A binder for this site on ThiS, a thiamine biosynthesis protein from Eubacterium, faces a mixed chemical problem. Hydrophobic side chains lie among charged ones across strands and loops, so covering the former risks cutting the latter off from water.

Target sequence: MITIIDPFGNQIQLDFYQGMTTNQALEKAQVIFDRLDIVLMNQERIIPPPFETEVEDKSTIRVLRIVSGG

Starting antibody Fv: VH: EVQLVQSGAEVKKPGSSVKVSCKASGGIFSNSLISWVRQAPGQGLEWMGVILVLFNIANYAQKFQGRVTITADESTSTAYMELSSLRSEDTAVYYCARGIAFEDDPEYWGQGTLVTVSS VL: NFMLTQPHSVSESPGKTVTISCTRSSGDIGLGVVQWYQQRPGSAPTTVIYEDSKRASGVPDRFSGSIDSSSNSASLTISGLKTEDEADYYCQSLVLLRLIYVFGGGTKLTVL

Folding the sequences together gives this model.
């Protein structure tokens, strides 16, 4: 199981498979993000574009919306 | 209202370190993106790095990687920037700037801290 | 990494309009979030424009920000210039997906 947390705080659970990338996980969760967002793995690691970093089983991917600059 | 108050001016010798504090009030401190920016005399603004307080994740400009450390203390609502191995070209005014995640507000700036590096 | 290029200085008369450009050297200007800062001598910067075109609280609507994808640039436009607008202006791009920020070199605005 992979947990996706969207910009609104909703949690989405996905089935894990070997070789799943961050991009594939976000696409499967139908989480829309843009240039105002930061993508985090396990609340400690920034995942940069093009989001090809592979996810691990039981990991959490958070899309954090930054509304104000800074 | 959001306010940022920085620690006072410092005079340092080459080779030493400086640690500047930035105390925030107003808003939820853990939602902060706190950026550090410096300005040498007569020069423009130079970004040093940022901390995402909620997750304690910092990132630094390549120029300062290895010399700068940015931290935050949630219990005192204070961010810190430490610059090591000081040189005369590090003489500058150091600013903190605070953006607040999840809020549609502009970035707020501290008053600046003059750090003078002289022999 | 990329640079943001601003004109070193601009000048214009009171009541007129000035545009300050901010051109990104590589990659798309639209990939970052553009901010504009005003700095008067001896003072800390203050935010004028955030998120490309939003005015900070208390900033007159004669200040506007815009993005031009075809020239890969951002612009700060100040209409109805007043003498109090005389300051240094900096653009900044926030590449939040990488948590990297870049400043332009700054533009000195003189109101003659």
């Amino acid at each position: 199981m992979i947990t996706i947390i969207d910009p609104f705080g909703n949690q989405i659970q996905l089935d894990f498979y070997q070789g799943m990338t961050t991009n594939q996980a976000l696409e499967k969760a139908q989480v829309i993000f843009d240039r105002l967002d930061i993508v985090l793995m396990n609340q400690e690691r920034i995942i940069p574009p093009p989001f090809e970093t592979e996810v691990e089983d039981k990991s959490t991917i958070r899309v954090l919306r930054i509304v104000s600059g800074g | 209202e959001v306010q940022l108050v920085q620690s006072g001016a410092e005079v340092k010798k080459p080779g030493s370190s400086v640690k500047v504090s930035c105390k925030a009030s107003g808003g939820i401190f853990s939602n902060s993106l706190i950026s550090w920016v410096r300005q040498a005399p007569g020069q423009g603004l130079e970004w040093m790095g940022v901390i995402l307080v909620l997750f304690n994740i910092a990132n630094y400009a390549q120029k300062f990687q290895g010399r700068v450390t940015i931290t935050a203390d949630e219990s005192t609502s204070t961010a810190y920037m430490e610059l090591s191995s000081l040189r005369s070209e590090d003489t500058a005014v150091y600013y903190c700037a605070r953006g607040i995640a999840f809020e549609d507000d502009p970035e707020y700036w501290g008053q600046g801290t003059l750090v003078t590096v002289s022999s | 990494n990329f640079m943001l290029t601003q004109p070193h200085s601009v000048s214009e008369s009171p009541g007129k309009t000035v545009t300050i450009s901010c051109t990104r050297s590589s990659g798309d200007i639209g990939l970052g979030v553009v901010q504009w800062y005003q700095q008067r001598p001896g003072s800390a910067p203050t935010t004028v424009i955030y998120e490309d075109s939003k005015r900070a609280s208390g900033v007159p609507d004669r200040f506007s920000g815009s993005i031009d994808s075809s020239s890969n640039s951002a612009s700060l436009t100040i209409s109805g210039l007043k003498t109090e607008d005389e300051a240094d202006y900096y653009c900044q791009s926030l590449v939040l997906l990488r948590l990297i920020y870049v400043f332009g070199g700054g533009t000195k605005l003189t109101v003659l």

Antibody residues are marked HC (heavy chain) or LC (light chain), and unmarked residues belong to the target. Numbering is sequential along each chain. All structures and binding outcomes here are computed, and none has been measured. Each variant is made from, and compared with, the best design so far.

## Variant 1

Does HC L52M/E103H do anything to binding at all?

Result: Yes, it weakens predicted binding. Originally, HC L52 grazes I38 and L64, and HC E103 grazes V67 and S68. The variant cannot be placed reliably, and such light contacts do not explain the loss.

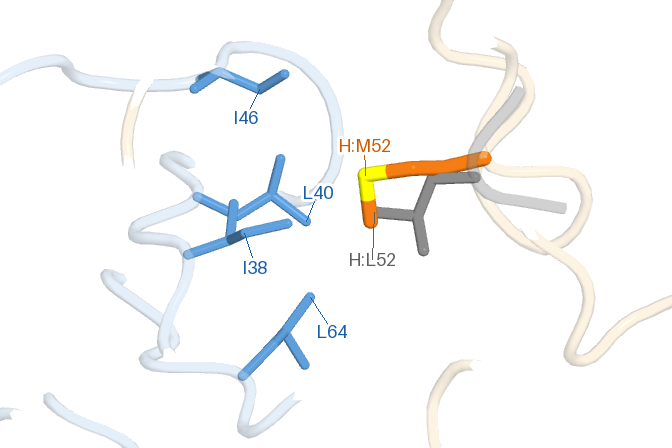
HC L52M near I38, L40, I46 and L64, with the old side chain gray, the new one orange and target residues blue. In every panel, a dashed line is a polar contact in that particular model; only those that persist from model to model count as bonds in the text.

## Variant 2

Does HC F102D with LC V33Y/Y101N help or hurt?

Result: It hurts predicted binding badly. Beforehand, HC F102 lies against L64 and R65, LC V33 meets R35, and LC Y101 has no steady partner. No dependable complex emerges, though a charge beside L64 or crowding at R35 could be responsible.

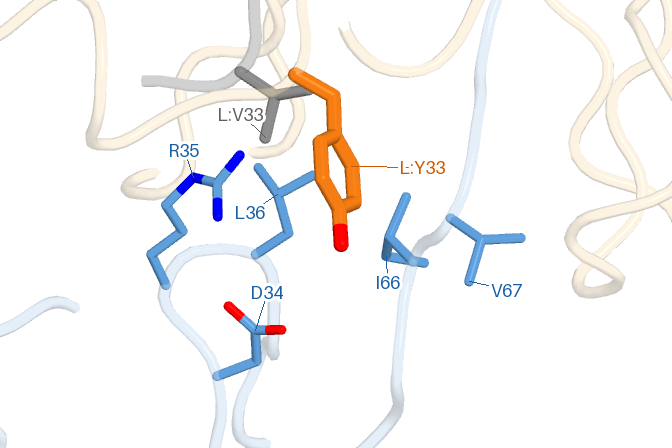
LC V33Y near R35, L36 and I66.

## Variant 3

Is HC I57V with LC L96R/L97I neutral for binding?

Result: No, it is predicted to be very detrimental. Originally, HC I57 contacts E44 and I46, LC L96 contacts L36 and I66, and LC L97 contacts R35 and P49. The new arrangement is uncertain, but arginine plausibly suits the two hydrophobic partners poorly.

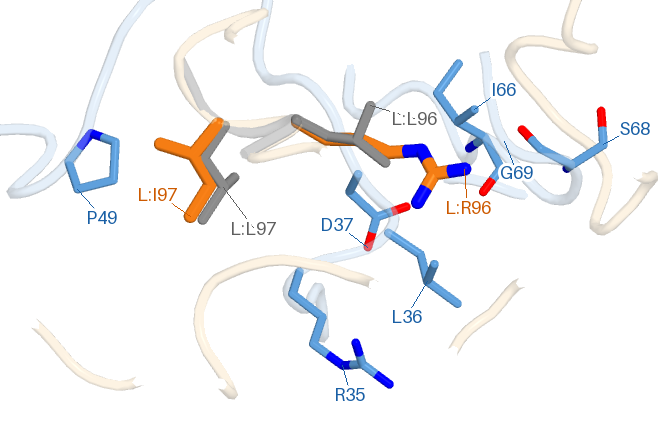
LC L96R/L97I overlaid on the earlier pose, near R35, L36, P49 and I66.

## Variant 4

Does LC G32Y/L99R/Y101F affect binding?

Result: Yes, it greatly weakens modelled binding. The LC G32 backbone originally hydrogen-bonds to R35, and LC L99 rests on I46. Losing glycine's flexibility or putting charge against I46 may be costly, but there is no reliable structure to check.

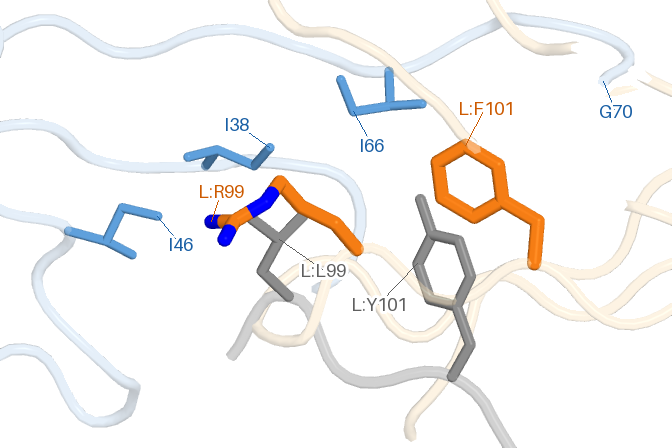
LC L99R/Y101F near I38, I46 and I66.

## Variant 5

Does HC I57N/D105R with LC L99I help or hurt?

Result: It hurts considerably in the prediction. HC I57 and LC L99 both cover I46 beforehand, while HC D105 brushes S68 and G69. The variant's placement is unresolved, so poorer burial of I46 is only a possibility.

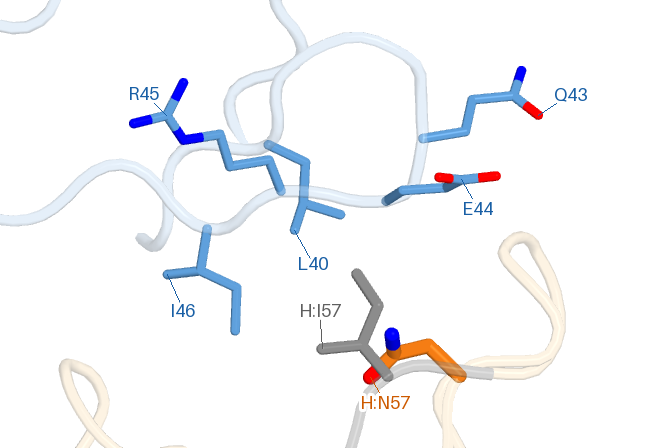
HC I57N near L40, E44 and I46.

## Variant 6

Is HC L52D with LC L96K a neutral change?

Result: No, computed binding is far worse. Both mutations put charge where leucine faced hydrophobic residues: I38 and L64 for HC L52, L36 and I66 for LC L96. Stripping water from those charges is a likely penalty, although no trustworthy pose shows it.

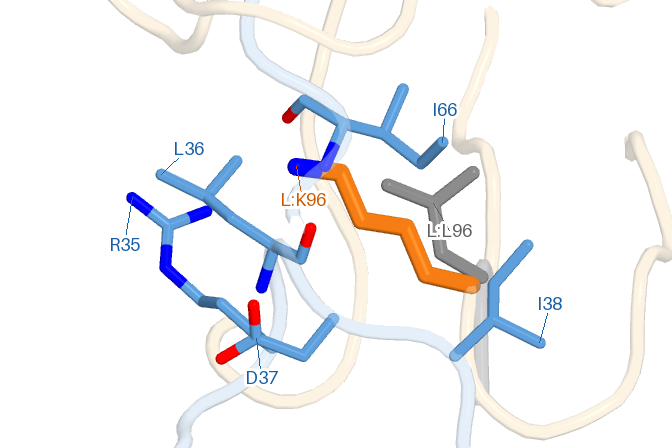
LC L96K overlaid on the earlier pose, near L36, D37 and I66.

## Variant 7

Does HC F55L with LC L97F do anything to binding?

Result: Not really, it is predicted to be about neutral. HC L55 keeps L40 and Q43 but loses R62 and L64. LC F97 keeps P49 but loses R35, and LC R98 gives up its P48 contact and its hydrogen bond to P49. Why these losses cost so little is unclear. The starting design stays.

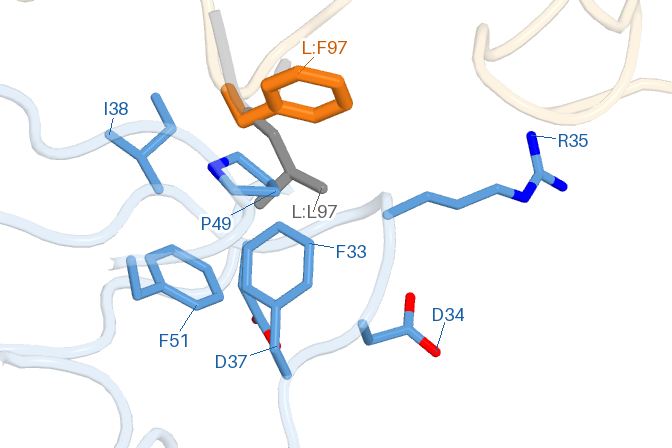
LC L97F near F33, R35 and P49.

## Variant 8

Does HC I57V/E107M help or hurt?

Result: It hurts predicted binding. Valine is shorter than the isoleucine that reaches E44 and I46, and methionine replaces a glutamate lying against G70. Without a reliable pose, either could be responsible.

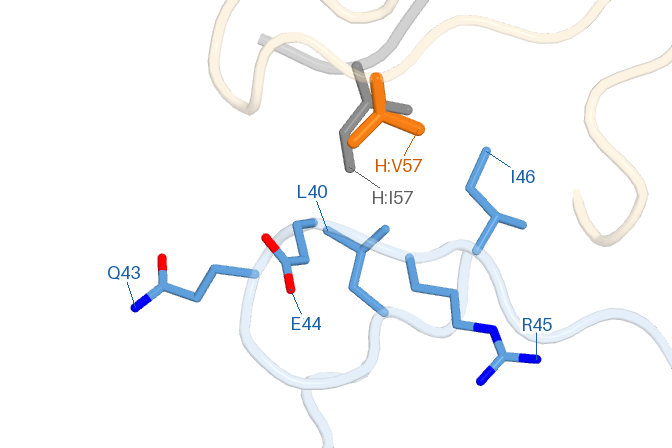
HC I57V near E44 and I46.

## Variant 9

Is LC V33S/R98M neutral as far as binding goes?

Result: No, it is highly detrimental in the model. Originally, LC V33 leans on R35, while LC R98 meets P48 and hydrogen-bonds to the P49 backbone. The new geometry is uncertain, but serine offers less packing surface and methionine's side chain cannot donate a hydrogen bond.

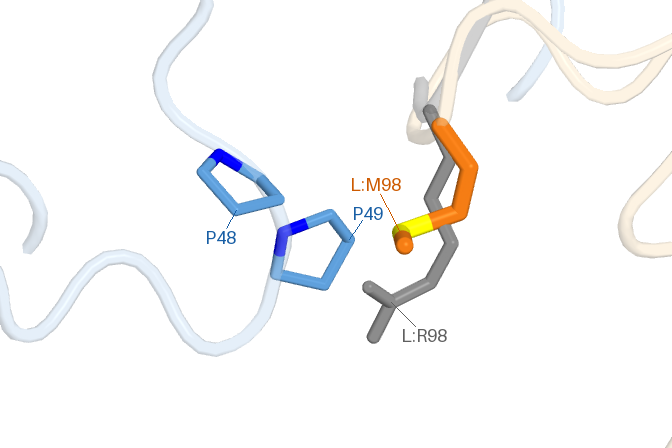
LC R98M overlaid on the earlier pose, near P48 and P49.

## Variant 10

Does HC L52I/D104R with LC Y101H change binding at all?

Result: Yes, predicted binding falls sharply. The mutations reshape HC L52 beside I38 and L64, reverse the charge of HC D104 against V67, and alter LC Y101, which lacks a steady partner. No convincing complex forms to distinguish their effects.

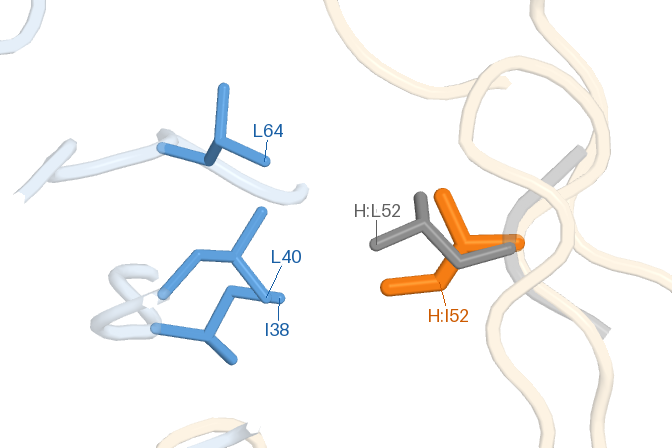
HC L52I near I38, L40 and L64.

## Variant 11

Does LC L31D/L99F help or hurt?

Result: It helps predicted binding greatly, giving a new best design so far. LC F99 keeps leucine's contact with I46 and also reaches I38, suggesting that the ring covers these hydrophobic strand residues more fully. LC D31, like the leucine before it, only grazes R35, though its charge may be favorable there. LC R98 loses its P48 contact. Both mutations carry forward, with their separate contributions unknown.

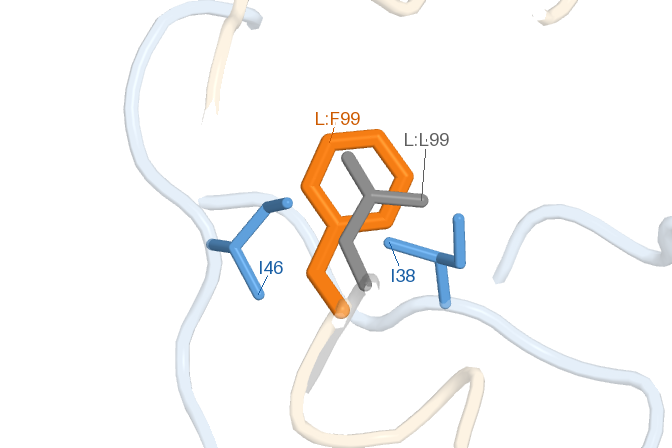
LC L99F near I38 and I46.

## Variant 12

Is HC L33W/I100L with LC L97D a neutral change?

Result: No, it is expected to weaken binding severely. Beforehand, LC L97 nestles against F33, D34, R35 and P49, HC L33 skims I66, and HC I100 has no steady contact. An acid near D34 or a bulky tryptophan near I66 may interfere, but the pose is undetermined.

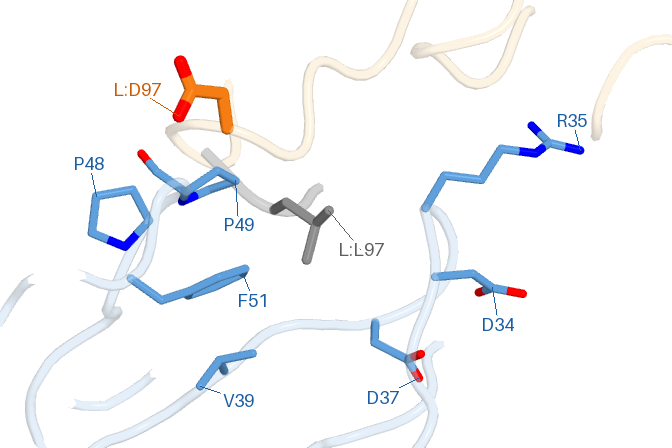
LC L97D overlaid on the earlier pose, near D34, R35, D37 and P49.

## Variant 13

Does HC G99L/A101I with LC L96A do anything to binding?

Result: Yes, it strengthens predicted binding, and all three mutations carry forward. HC I101 meets I66 as alanine did, while HC L99, like glycine, finds no steady partner. LC A96 keeps L36 but releases I66. LC V33 gains R35 and L36, and LC L97 trades its R35 contact for a backbone-to-backbone hydrogen bond with D37. The larger HC I101 may compensate at I66, though no mutation is tested alone.

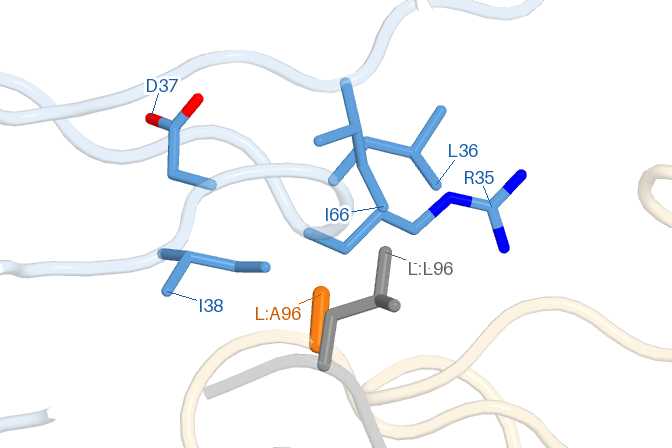
LC L96A near L36, D37 and I66.

## Variant 14

Does HC E103A/D104L with LC F99L help or hurt?

Result: It hurts modelled binding. LC L99 holds I46 but loses I38, consistent with a benefit from phenylalanine. HC L104 sits more loosely on S68 than aspartate did, and HC A103 loses faint contacts with V67 and G69. HC F55 gains L64, apparently without making up the difference.

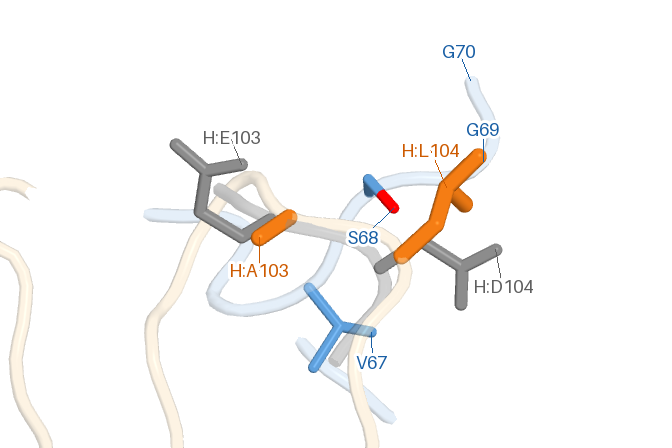
HC E103A/D104L near V67, S68, G69 and G70.

## Variant 15

Is HC D104Q with LC E51N/D52W neutral for binding?

Result: No, it is strongly detrimental in the prediction. LC W52 lies against R35 and L36 but forfeits aspartate's salt bridge to R35, whose backbone partner shifts from LC G32 to LC G30. LC N51 loses glutamate's hydrogen bond to S68, and HC Q104 loosens its contact there. New packing seems a poor substitute for these polar interactions.

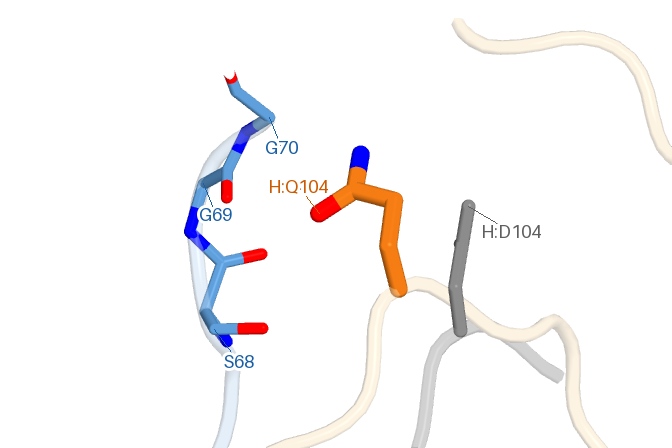
HC D104Q near S68, G69 and G70.

## Variant 16

Does LC D31F/L94I affect binding at all?

Result: Yes, computed binding is much weaker. LC position 31 only brushes R35 either way, and LC position 94 shifts a faint contact from I66 to V67. Some packing around D37 and I66 also changes. The contacts do not explain so large a drop, though lost attraction to R35 may contribute.

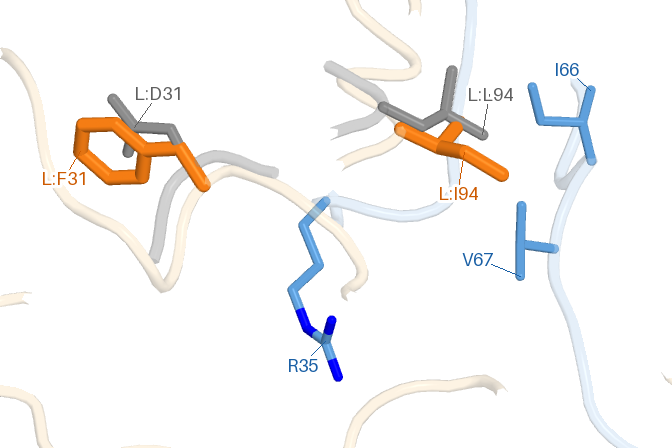
LC D31F/L94I near R35, I66 and V67.

## Variant 17

Does HC F102G with LC S53D/A96L help or hurt?

Result: It helps predicted binding, and the mutations are kept. HC G102 exchanges phenylalanine's packing against L64 for a backbone-to-backbone hydrogen bond with I66, perhaps because glycine lets the loop approach. LC L96 keeps L36 and regains I66, while LC position 53 still has no steady contact. HC L33 gains I66 and HC L52 gains L40, although LC V33 loses its packing and LC L97 its bond to D37. Swaps in both directions at LC position 96 thus accompany gains, so neither leucine nor alanine is shown to be superior.

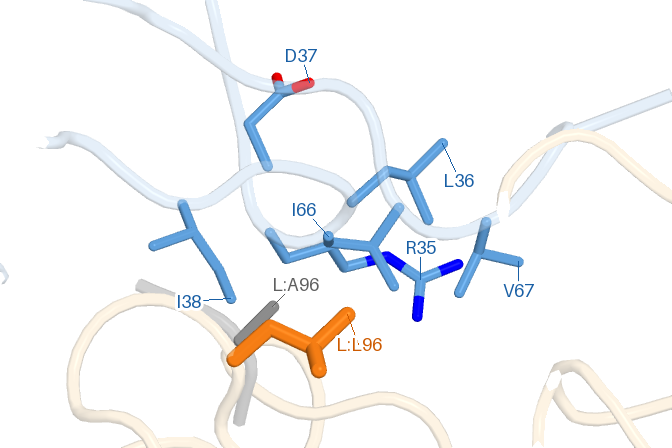
LC A96L near L36, D37 and I66.

## What the predictions favor

The overall best is variant 17, predicted to bind far better than the start, with a confidently modelled interface. It carries HC G99L/A101I/F102G and LC L31D/S53D/L99F.

Final sequence: VH: EVQLVQSGAEVKKPGSSVKVSCKASGGIFSNSLISWVRQAPGQGLEWMGVILVLFNIANYAQKFQGRVTITADESTSTAYMELSSLRSEDTAVYYCARLIIGEDDPEYWGQGTLVTVSS VL: NFMLTQPHSVSESPGKTVTISCTRSSGDIGDGVVQWYQQRPGSAPTTVIYEDDKRASGVPDRFSGSIDSSSNSASLTISGLKTEDEADYYCQSLVLLRFIYVFGGGTKLTVL

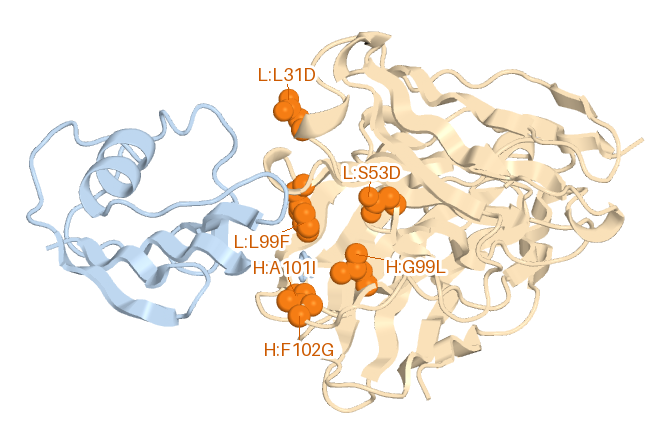
The final complex, with the target pale blue, the binder pale orange and side chains that differ from the start as orange spheres.

The predictions favor hydrophobic cover for the target's strands: LC F99 on I38 and I46, HC I57 on I46, and HC L52 and HC F55 on L40. Around I66 and V67 they favor aliphatic side chains at HC positions 33, 99 and 101 and LC position 96, with HC G102 supplying a backbone hydrogen bond. LC L97 covers the loop residues F33 to R35 and P49.

Polar groups need matching partners. R35 takes a salt bridge from LC D52 and a backbone hydrogen bond from LC G32, with LC D31 nearby, while LC E51 bonds to the G69 backbone.

Because the mutations come in groups, advice on single positions is an inference. The predictions argue against charge at LC positions 96, 97 and 99, against shortening HC I57, and against replacing the acids near R35 with aromatic rings.